# A nanobody against a RelE/ParE family toxin

The target was a type II toxin-antitoxin system RelE/ParE family toxin from Spirochaetales.

Target sequence: MKILWSKDASDDLIEIISFIAERSGKKMARGIYFRIKEKVESVREFPATGRVVPELTSIGITEIHELIEPPWRIFYRIYQNEVRILAVIDGRRNIEEILYRKVIDGKLT

Starting nanobody, numbered sequentially along the chain: EVQLVESGGGLVRAGGSLRLSCAASLRLSEIPLAEMGWFRQDPGKEREFVAAIHWRLGFPSYPDSVKGRFTISKDNARNAVYLQMNNLKPEDTAVYYCAVWHGGGPYRGDAAYWGQGTQVTVSS

The two are predicted to dock like this:
């Protein structure tokens, strides 16, 4: 399976890591960057490992999966030959509001 | 389309140093999650990861085999990376390839673009 990051997911990751670097230093930020990248890499062999996103199931969307690298939730979709990373969101935020806005904006495809 | 232009390979004695350069024809900040770096390949073997740097975050990474001897750096203005190779050993002899990623990362070789390669030969 090929792993692709959407522009939005890439921007999410950059924003998260840049914030951590500013507040907690570059060593901490680098460590978290590689933890997230390795968590994402772990679905290459078994893409269906991540659960279906419960917040999206409640509105009838069942094709989006997630991985958790605490406190971050990593949202992805499975295609025939690729996994597409769609968003990376701090799980302590209001996930429902953020995900519903992405649905409205057409950003979870 | 991204084109990668490599330079700086050659013949050097064991213990010596070389500096490889690779320039990209496209601004790497426009590629999502762009990483740039180097792989190497011995004849008859698979490509081996050597070094990478994340373009926007500036994080370098290296395998244990070169850590402490090789240093990757970048030049934003020239869209280029450099690989400073110190204390070279005969086992560092290989064709060195520049690569750019915008997915998977350096561990699995999901490179979007590859250079043509530059030969590095370390004589004992």
């Amino acid at each position: 399976m090929k792993i692709l990051w959407s522009k939005d997911a890439s921007d999410d990751l950059i924003e998260i890591i840049s914030f951590i670097a500013e507040r907690s230093g570059k060593k901490m930020a680098r460590g978290i960057y590689f933890r997230i990248k390795e968590k994402v890499e772990s679905v290459r062999e078994f893409p269906a490992t991540g659960r279906v996103v419960p917040e999206l199931t409640s509105i009838g969307i069942t094709e989006i999966h997630e991985l958790i690298e605490p406190p971050w939730r990593i949202f992805y979709r499975i295609y025939q030959n690729e996994v597409r990373i769609l968003a990376v969101i701090d799980g302590r935020r209001n996930i429902e509001e953020i995900l519903y806005r992405k649905v409205i904006d057409g950003k979870l495809t | 389309e991204v084109q990668l232009v490599e330079s700086g390979g050659g013949l050097v004695r064991a213990g010596g140093s070389l500096r490889l350069s690779c320039a990209a024809s496209l601004r790497l900040s426009e590629i999502p999650l762009a990483e740039m770096g180097w792989f190497r390949q011995d004849p008859g073997k698979e490509r081996e990861f050597v070094a990478a740097i994340h373009w926007r975050l500036g994080f370098p990474s290296y395998p244990d085999s070169v850590k402490g001897r090789f240093t990757i750096s970048k030049d934003n203005a020239r869209n280029a990376v450099y690989l400073q190779m110190n204390n070279l050993k005969p086992e560092d002899t290989a064709v060195y390839y520049c690569a750019v990623w915008h997915g998977g990362g350096p561990y699995r070789g999901d490179a979007a673009y590859w250079g043509q390669g530059t030969q590095v030969t370390v004589s004992s």

All structures and changes in binding described here were computational predictions, and none was checked by experiment.

## CDR3 and CDR1 near the target's N-terminus

The first variant combined G103R and G105D in the binder's CDR3 and ranked far lower than the starting design. G103 had grazed target I3 and W5, and G105 had grazed target K37. The variant had no reliable pose. Two charged side chains may have crowded the loop or restricted its backbone, but their effects could not be separated.

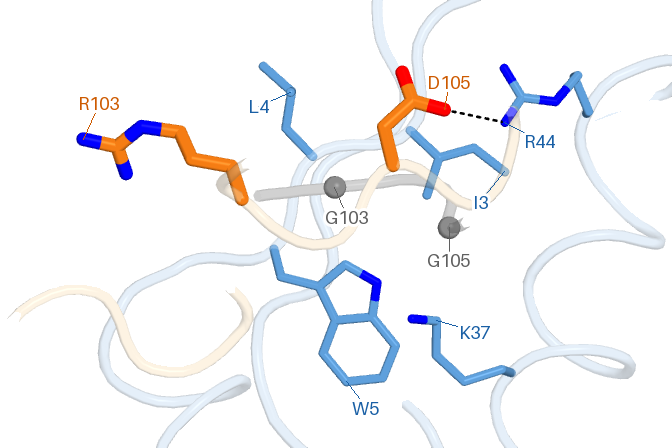
G103R and G105D near target I3, W5, K37 and R44, with old side chains in gray, new ones in orange and target residues in blue. Here and below, any dashes link polar atoms that lie close in one sampled model; the description keeps to bonds found in a majority of the models.

Pairing P32L in CDR1 with R56L in CDR2 was predicted to be severely damaging. P32 had rested against target K7, while R56 had formed a salt bridge with target D11 and lain against I14. Leucine offers neither proline's backbone constraint nor arginine's charge, and either loss could explain why the complex could not be modelled with confidence.

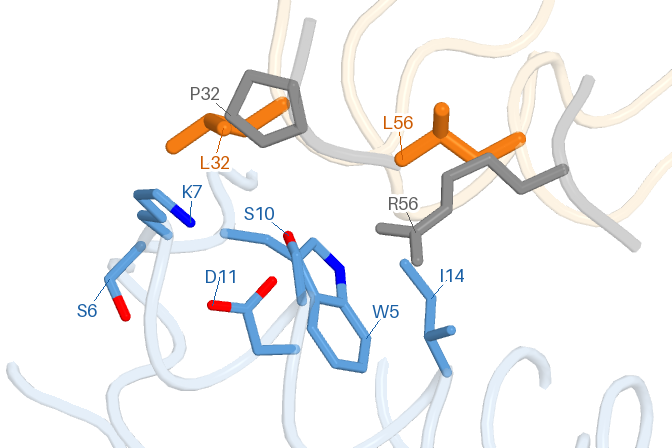
P32L and R56L beside target K7, S10, D11 and I14.

## CDR2 on the helical face

L57H, a single change in CDR2, ranked far below the starting design. The leucine had nestled among target I14, I17 and Y33, a largely hydrophobic patch. No dependable pose emerged with histidine, whose flat, polar ring was probably a poor substitute for a branched hydrocarbon there.

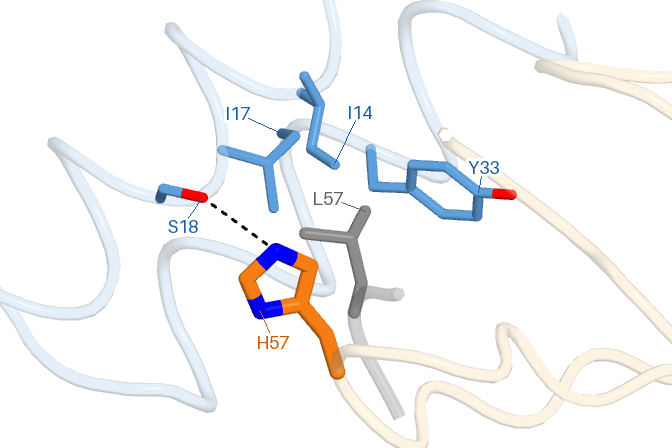
L57H among target I14, I17, S18 and Y33.

The combination of P32S and L57K also ranked much lower. It replaced both the proline beside target K7 and the leucine on the hydrophobic patch, and the placement of the binder became uncertain. Burying a lysine charge is costly, which fitted the histidine result, although the serine may have contributed.

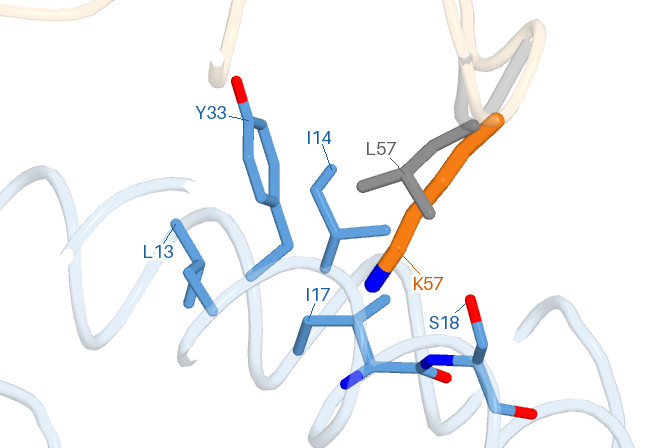
L57K near target I14, I17 and Y33, with the variant laid onto the earlier design's pose.

On its own, R56S was predicted to be damaging. Serine is uncharged and short, so it could not reproduce arginine's salt bridge with target D11 and offered less surface to I14. This was a plausible cause, but there was no trustworthy pose in which to check it.

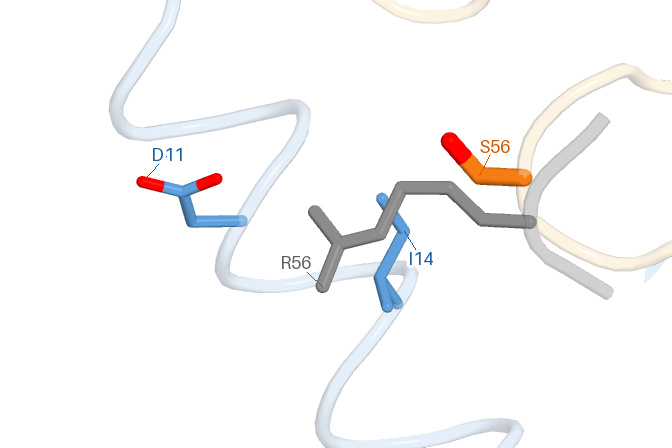
R56S beside target D11 and I14.

## The surroundings of target K37 and R30

G105K was predicted to be tolerated, ranking about level with the starting design. Where glycine had only brushed target K37, lysine formed a salt bridge with target E38 and lay along E41. Binder P32 also shifted from target K7 to S10. An exposed salt bridge often gains little over contact with water, which may explain the neutral result. The change was not kept.

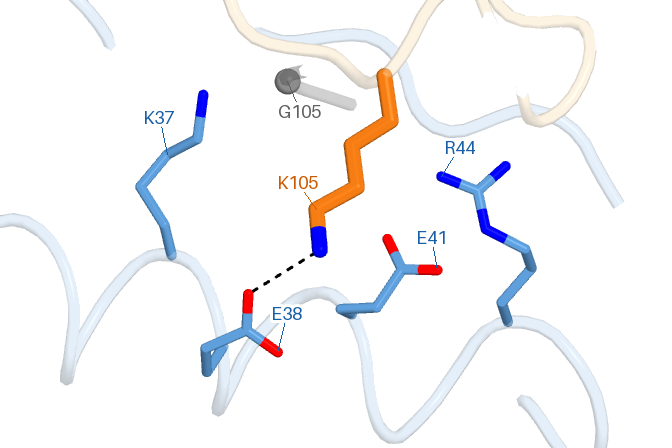
G105K near target K37, E38, E41 and R44.

With P60T in CDR2, the variant ranked far higher and became the best design so far. Proline and threonine both made a backbone hydrogen bond to target R30, so the contacts did not explain the gain. Removing the proline ring may have let the neighboring backbone settle more comfortably. Subsequent variants carried T60.

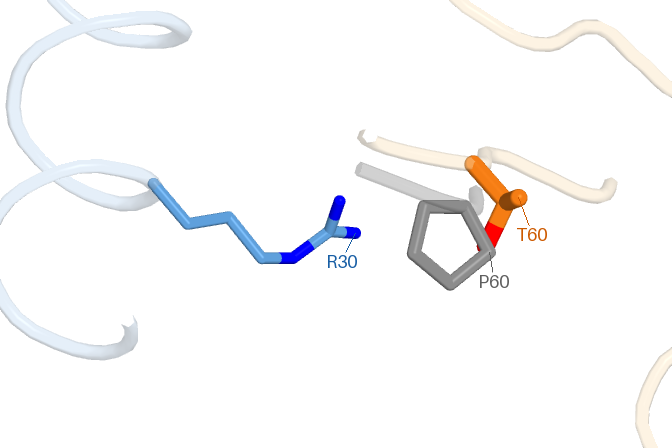
P60T beside target R30.

## Binder position 54 and target Y33

Adding H54N and R56S in CDR2 gave a variant that ranked lower than the T60 design. Histidine had lain against target I14 and Y33, whereas asparagine hydrogen-bonded to Y33. Position 56 touched I14 both before and after. CDR3 gained contacts with target K37 and E41, but binder S61, Y107 and D110 lost theirs with target F34, R44 and the I3 backbone, respectively. The earlier result with R56S made serine a suspect, without clearing asparagine.

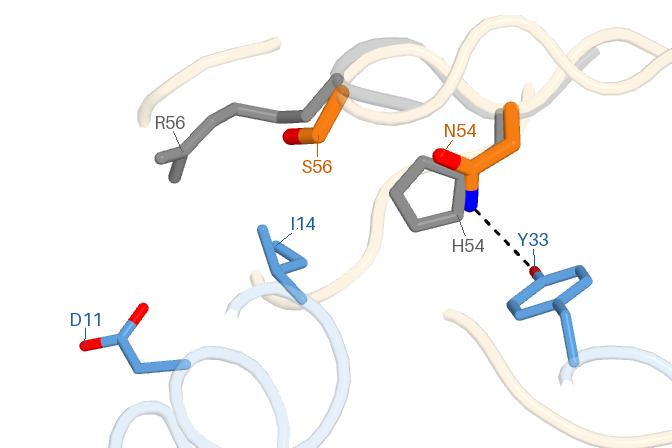
H54N and R56S near target D11, I14 and Y33.

L33N in CDR1, together with H54R, was predicted to be strongly damaging. N33 sat closer to target S10 and I14 than the leucine had, but brought a polar amide to a partly hydrophobic surface. R54 hydrogen-bonded to target Y33 and lay against it, while placing its positive charge near target K37. Binder D110 also lost its hydrogen bond to the target's I3 backbone. The misplaced amide, the charge repulsion or both may have been responsible.

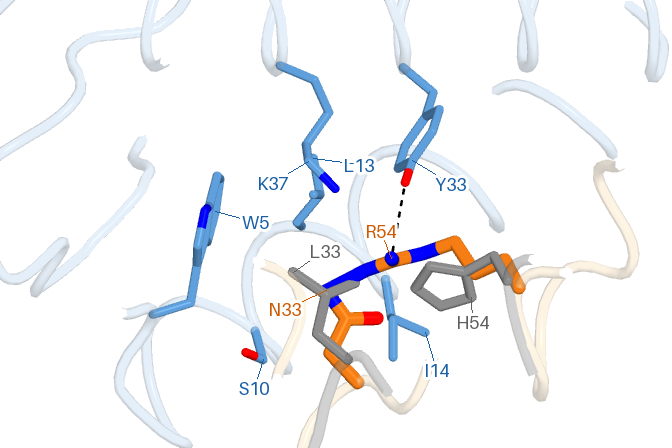
L33N and H54R near target S10, I14, Y33 and K37.

The next variant joined H54N to R108E in CDR3 and ranked higher, becoming the best design so far. N54 gave up histidine's contact with target I14 but both hydrogen-bonded to Y33 and lay against it. In CDR1, P32 gained contacts with target S10 and D11, and L33 with I14. Position 108 had no lasting target contact as either arginine or glutamate, so any effect was presumably indirect, perhaps through overall charge. Neither change could be credited alone, and both were carried forward with T60.

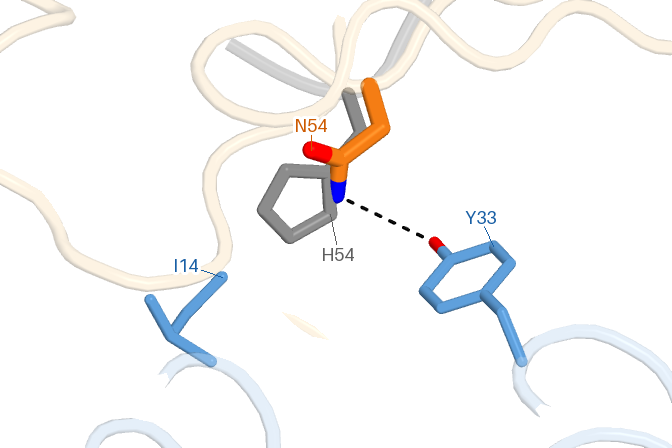
H54N beside target I14 and Y33.

## CDR3 along target K37, E41 and R44

T60E with G105W ranked below the new best design. E60 retained the backbone hydrogen bond to target R30. W105 spread across target F34, K37 and E41, while the backbone hydrogen bond to K37 passed from binder position 105 to G104, and D110 lost its packing against target I3. The larger contact surface may not have repaid the disturbance to the loop, though the loss of threonine could equally have mattered.

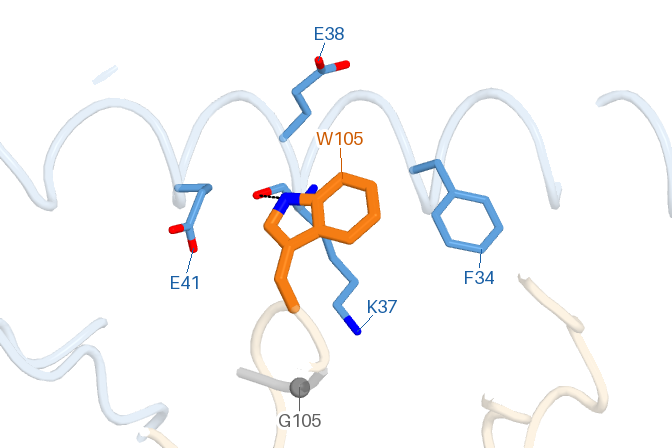
G105W near target F34, K37, E38 and E41.

G105S and G109L together were predicted to be highly damaging. S105 hydrogen-bonded to target E41 and R44, and G104 again took over the bond to K37. Position 109 only grazed target K2 as either residue. These contacts gave no obvious reason for the drop. Glycine can adopt backbone angles that strain other residues, so replacing two may have compromised the loop's shape.

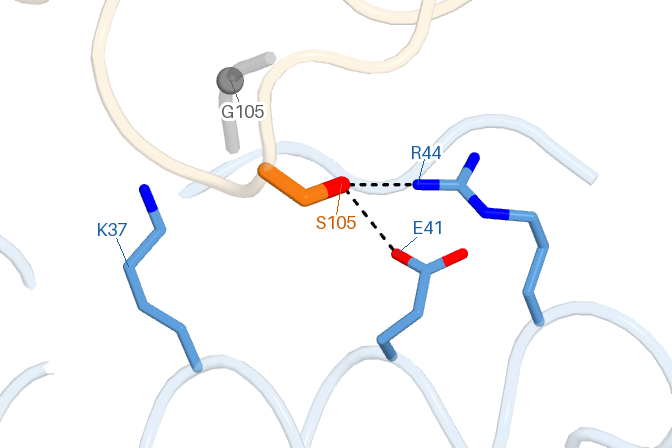
G105S near target K37, E41 and R44.

## CDR1 and CDR3 around target W5 and S10

The single change L33F ranked lower than the best design so far. Leucine had fitted against target W5, S10, L13 and I14. Phenylalanine kept the first three, lost I14, reached Y33 and K37, and added a backbone hydrogen bond to S10. Binder P32 moved from target S10 and D11 to K7, and binder R56 regained its salt bridge with D11. Despite the added contacts, the larger ring appeared to seat CDR1 less favorably.

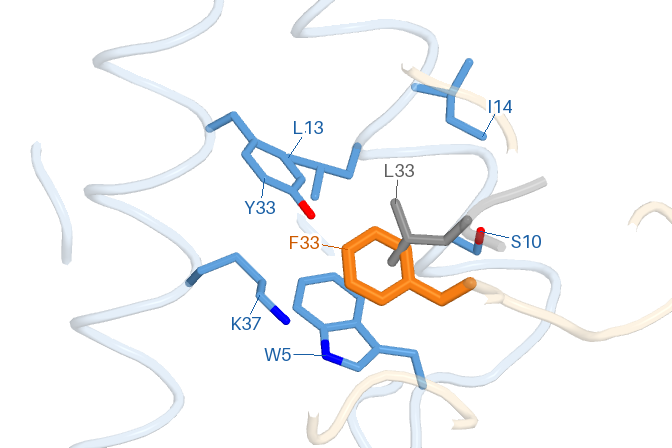
L33F among target W5, S10, L13, I14, Y33 and K37.

H102N and Y107R, both in CDR3, left the ranking essentially unchanged. H102 had only skimmed target S10, whereas N102 lay against W5 and hydrogen-bonded to its backbone. R107 kept tyrosine's contact with target R44 and added a salt bridge with E41, at the price of bringing two positive charges together. Binder P32 shifted toward target S6 and K7, and L33 lost I14. Gains and losses may have cancelled, and the pair was not kept.

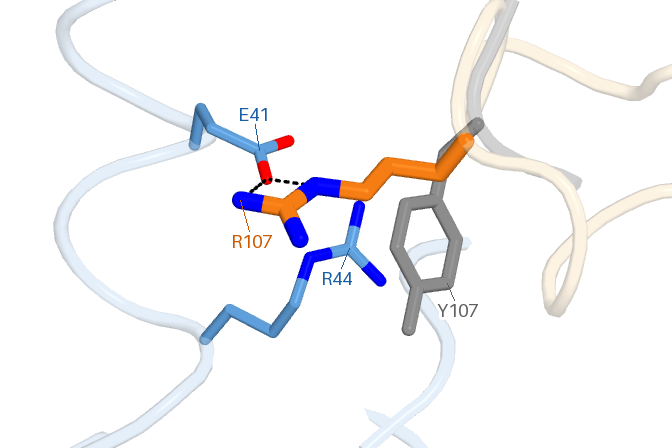
Y107R beside target E41 and R44.

A variant with P32I and G103V ranked far lower. I32 touched target K7 in place of proline's contacts with S10 and D11. V103 met target W5 and K37 and made a backbone hydrogen bond to W5, which glycine had merely grazed. Meanwhile, binder L57 lost target I14. Two β-branched residues replacing a proline and a glycine may have reshaped the loops enough to disturb the hydrophobic patch.

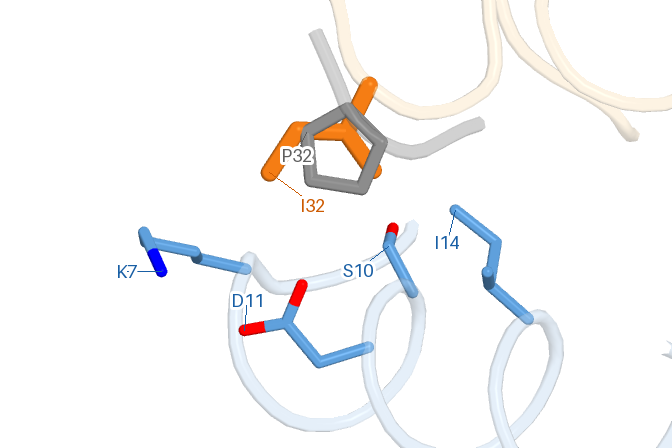
P32I near target K7, S10, D11 and I14.

## The glycine-rich loop and neighboring CDR1

G105F with G109N was predicted to be severely damaging. F105 leaned on target K37, whose backbone hydrogen bond from the binder moved to G104, while N109 remained barely in reach of target K2. Binder Y107 gained contacts with target E41, but D110 lost both its hydrogen bond and its packing with target I3. Since G105K alone had been tolerated in the starting design, position 109 may have been the more sensitive, though it was never changed alone.

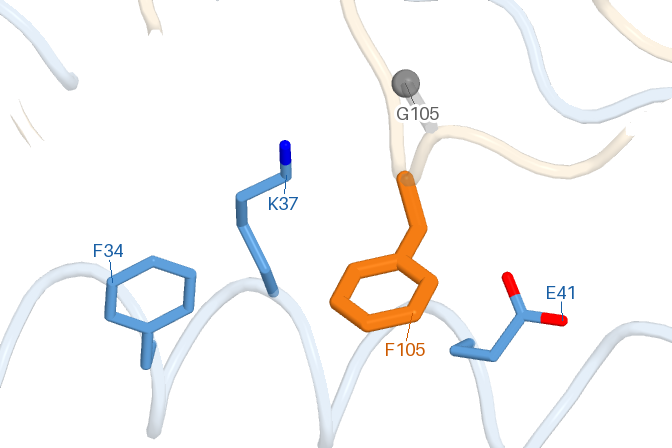
G105F near target F34, K37 and E41.

L33M ranked lower than the best design so far. Like phenylalanine, methionine kept target W5, S10 and L13, exchanged I14 for Y33 and made a backbone hydrogen bond to S10. Binder P32 again moved to target K7, R56 bridged to D11, and D110 lost its packing against I3. The recurring pattern suggested that hydrophobicity was not enough and that leucine's compact, branched shape suited this site.

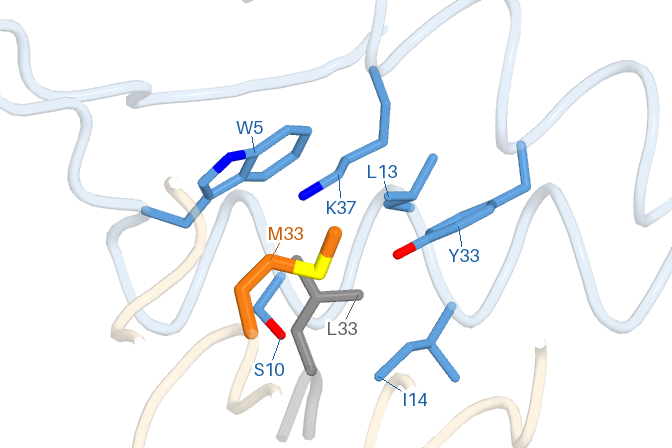
L33M among target W5, S10, L13, I14 and Y33.

Changing only G104R lowered the ranking sharply. Glycine had lightly touched target W5, and arginine made only glancing contacts with I3, K37 and E41. Binder G105 lost its backbone hydrogen bond to K37, and P32 lost target D11. The long, charged side chain apparently disturbed the loop without finding a partner of its own.

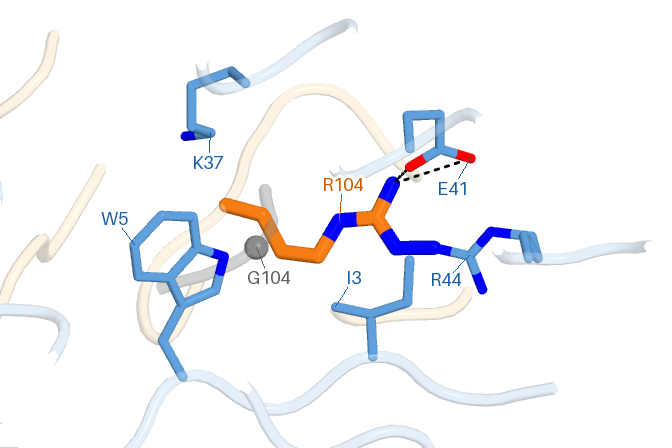
G104R near target I3, W5, K37, E41 and R44.

## The interface as a whole

The best design overall carried H54N, P60T and R108E. It ranked far higher than the starting nanobody, and its interface was predicted with confidence.

Final sequence: EVQLVESGGGLVRAGGSLRLSCAASLRLSEIPLAEMGWFRQDPGKEREFVAAINWRLGFTSYPDSVKGRFTISKDNARNAVYLQMNNLKPEDTAVYYCAVWHGGGPYEGDAAYWGQGTQVTVSS

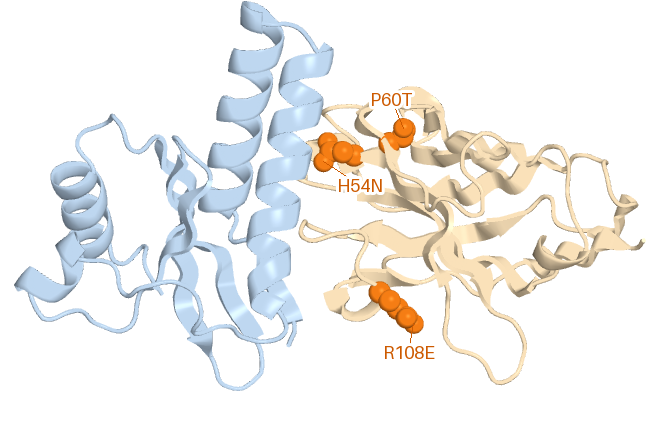
The final complex, with the target in pale blue, the binder in pale orange and the side chains that differ from the start as orange spheres.

The predictions favored a hydrophobic center on the target's helices. Binder L33 covered target W5, S10, L13 and I14, and binder L57 covered I14, I17 and Y33, with leucine preferred to every replacement tried. Binder F59, never varied, extended this surface across target I17, A29, R30, Y33 and F34, while P32 rested on S10 and D11.

Polar contacts surrounded that center. Binder E35 hydrogen-bonded to target Y33 and paired with K37, and binder D110 paired with target R44 and bonded to the I3 backbone, although neither was tested by substitution. Threonine was favored at binder position 60, as was the combination of N54 and E108. Arginine was preferred to serine at position 56, even without a steady contact in the final model.

The predictions argued against polar or charged residues at binder position 57, larger or longer side chains at 33, and probably a positive charge at 54 beside target K37. They also favored keeping P32 and the CDR3 glycines, most directly G104; the evidence for P32, G103 and G109 came only from paired changes. Position 105 could accept lysine, but without benefit. Extra contacts at the rim were generally not enough to improve a design, and preserving the fit of the loops appeared to matter more.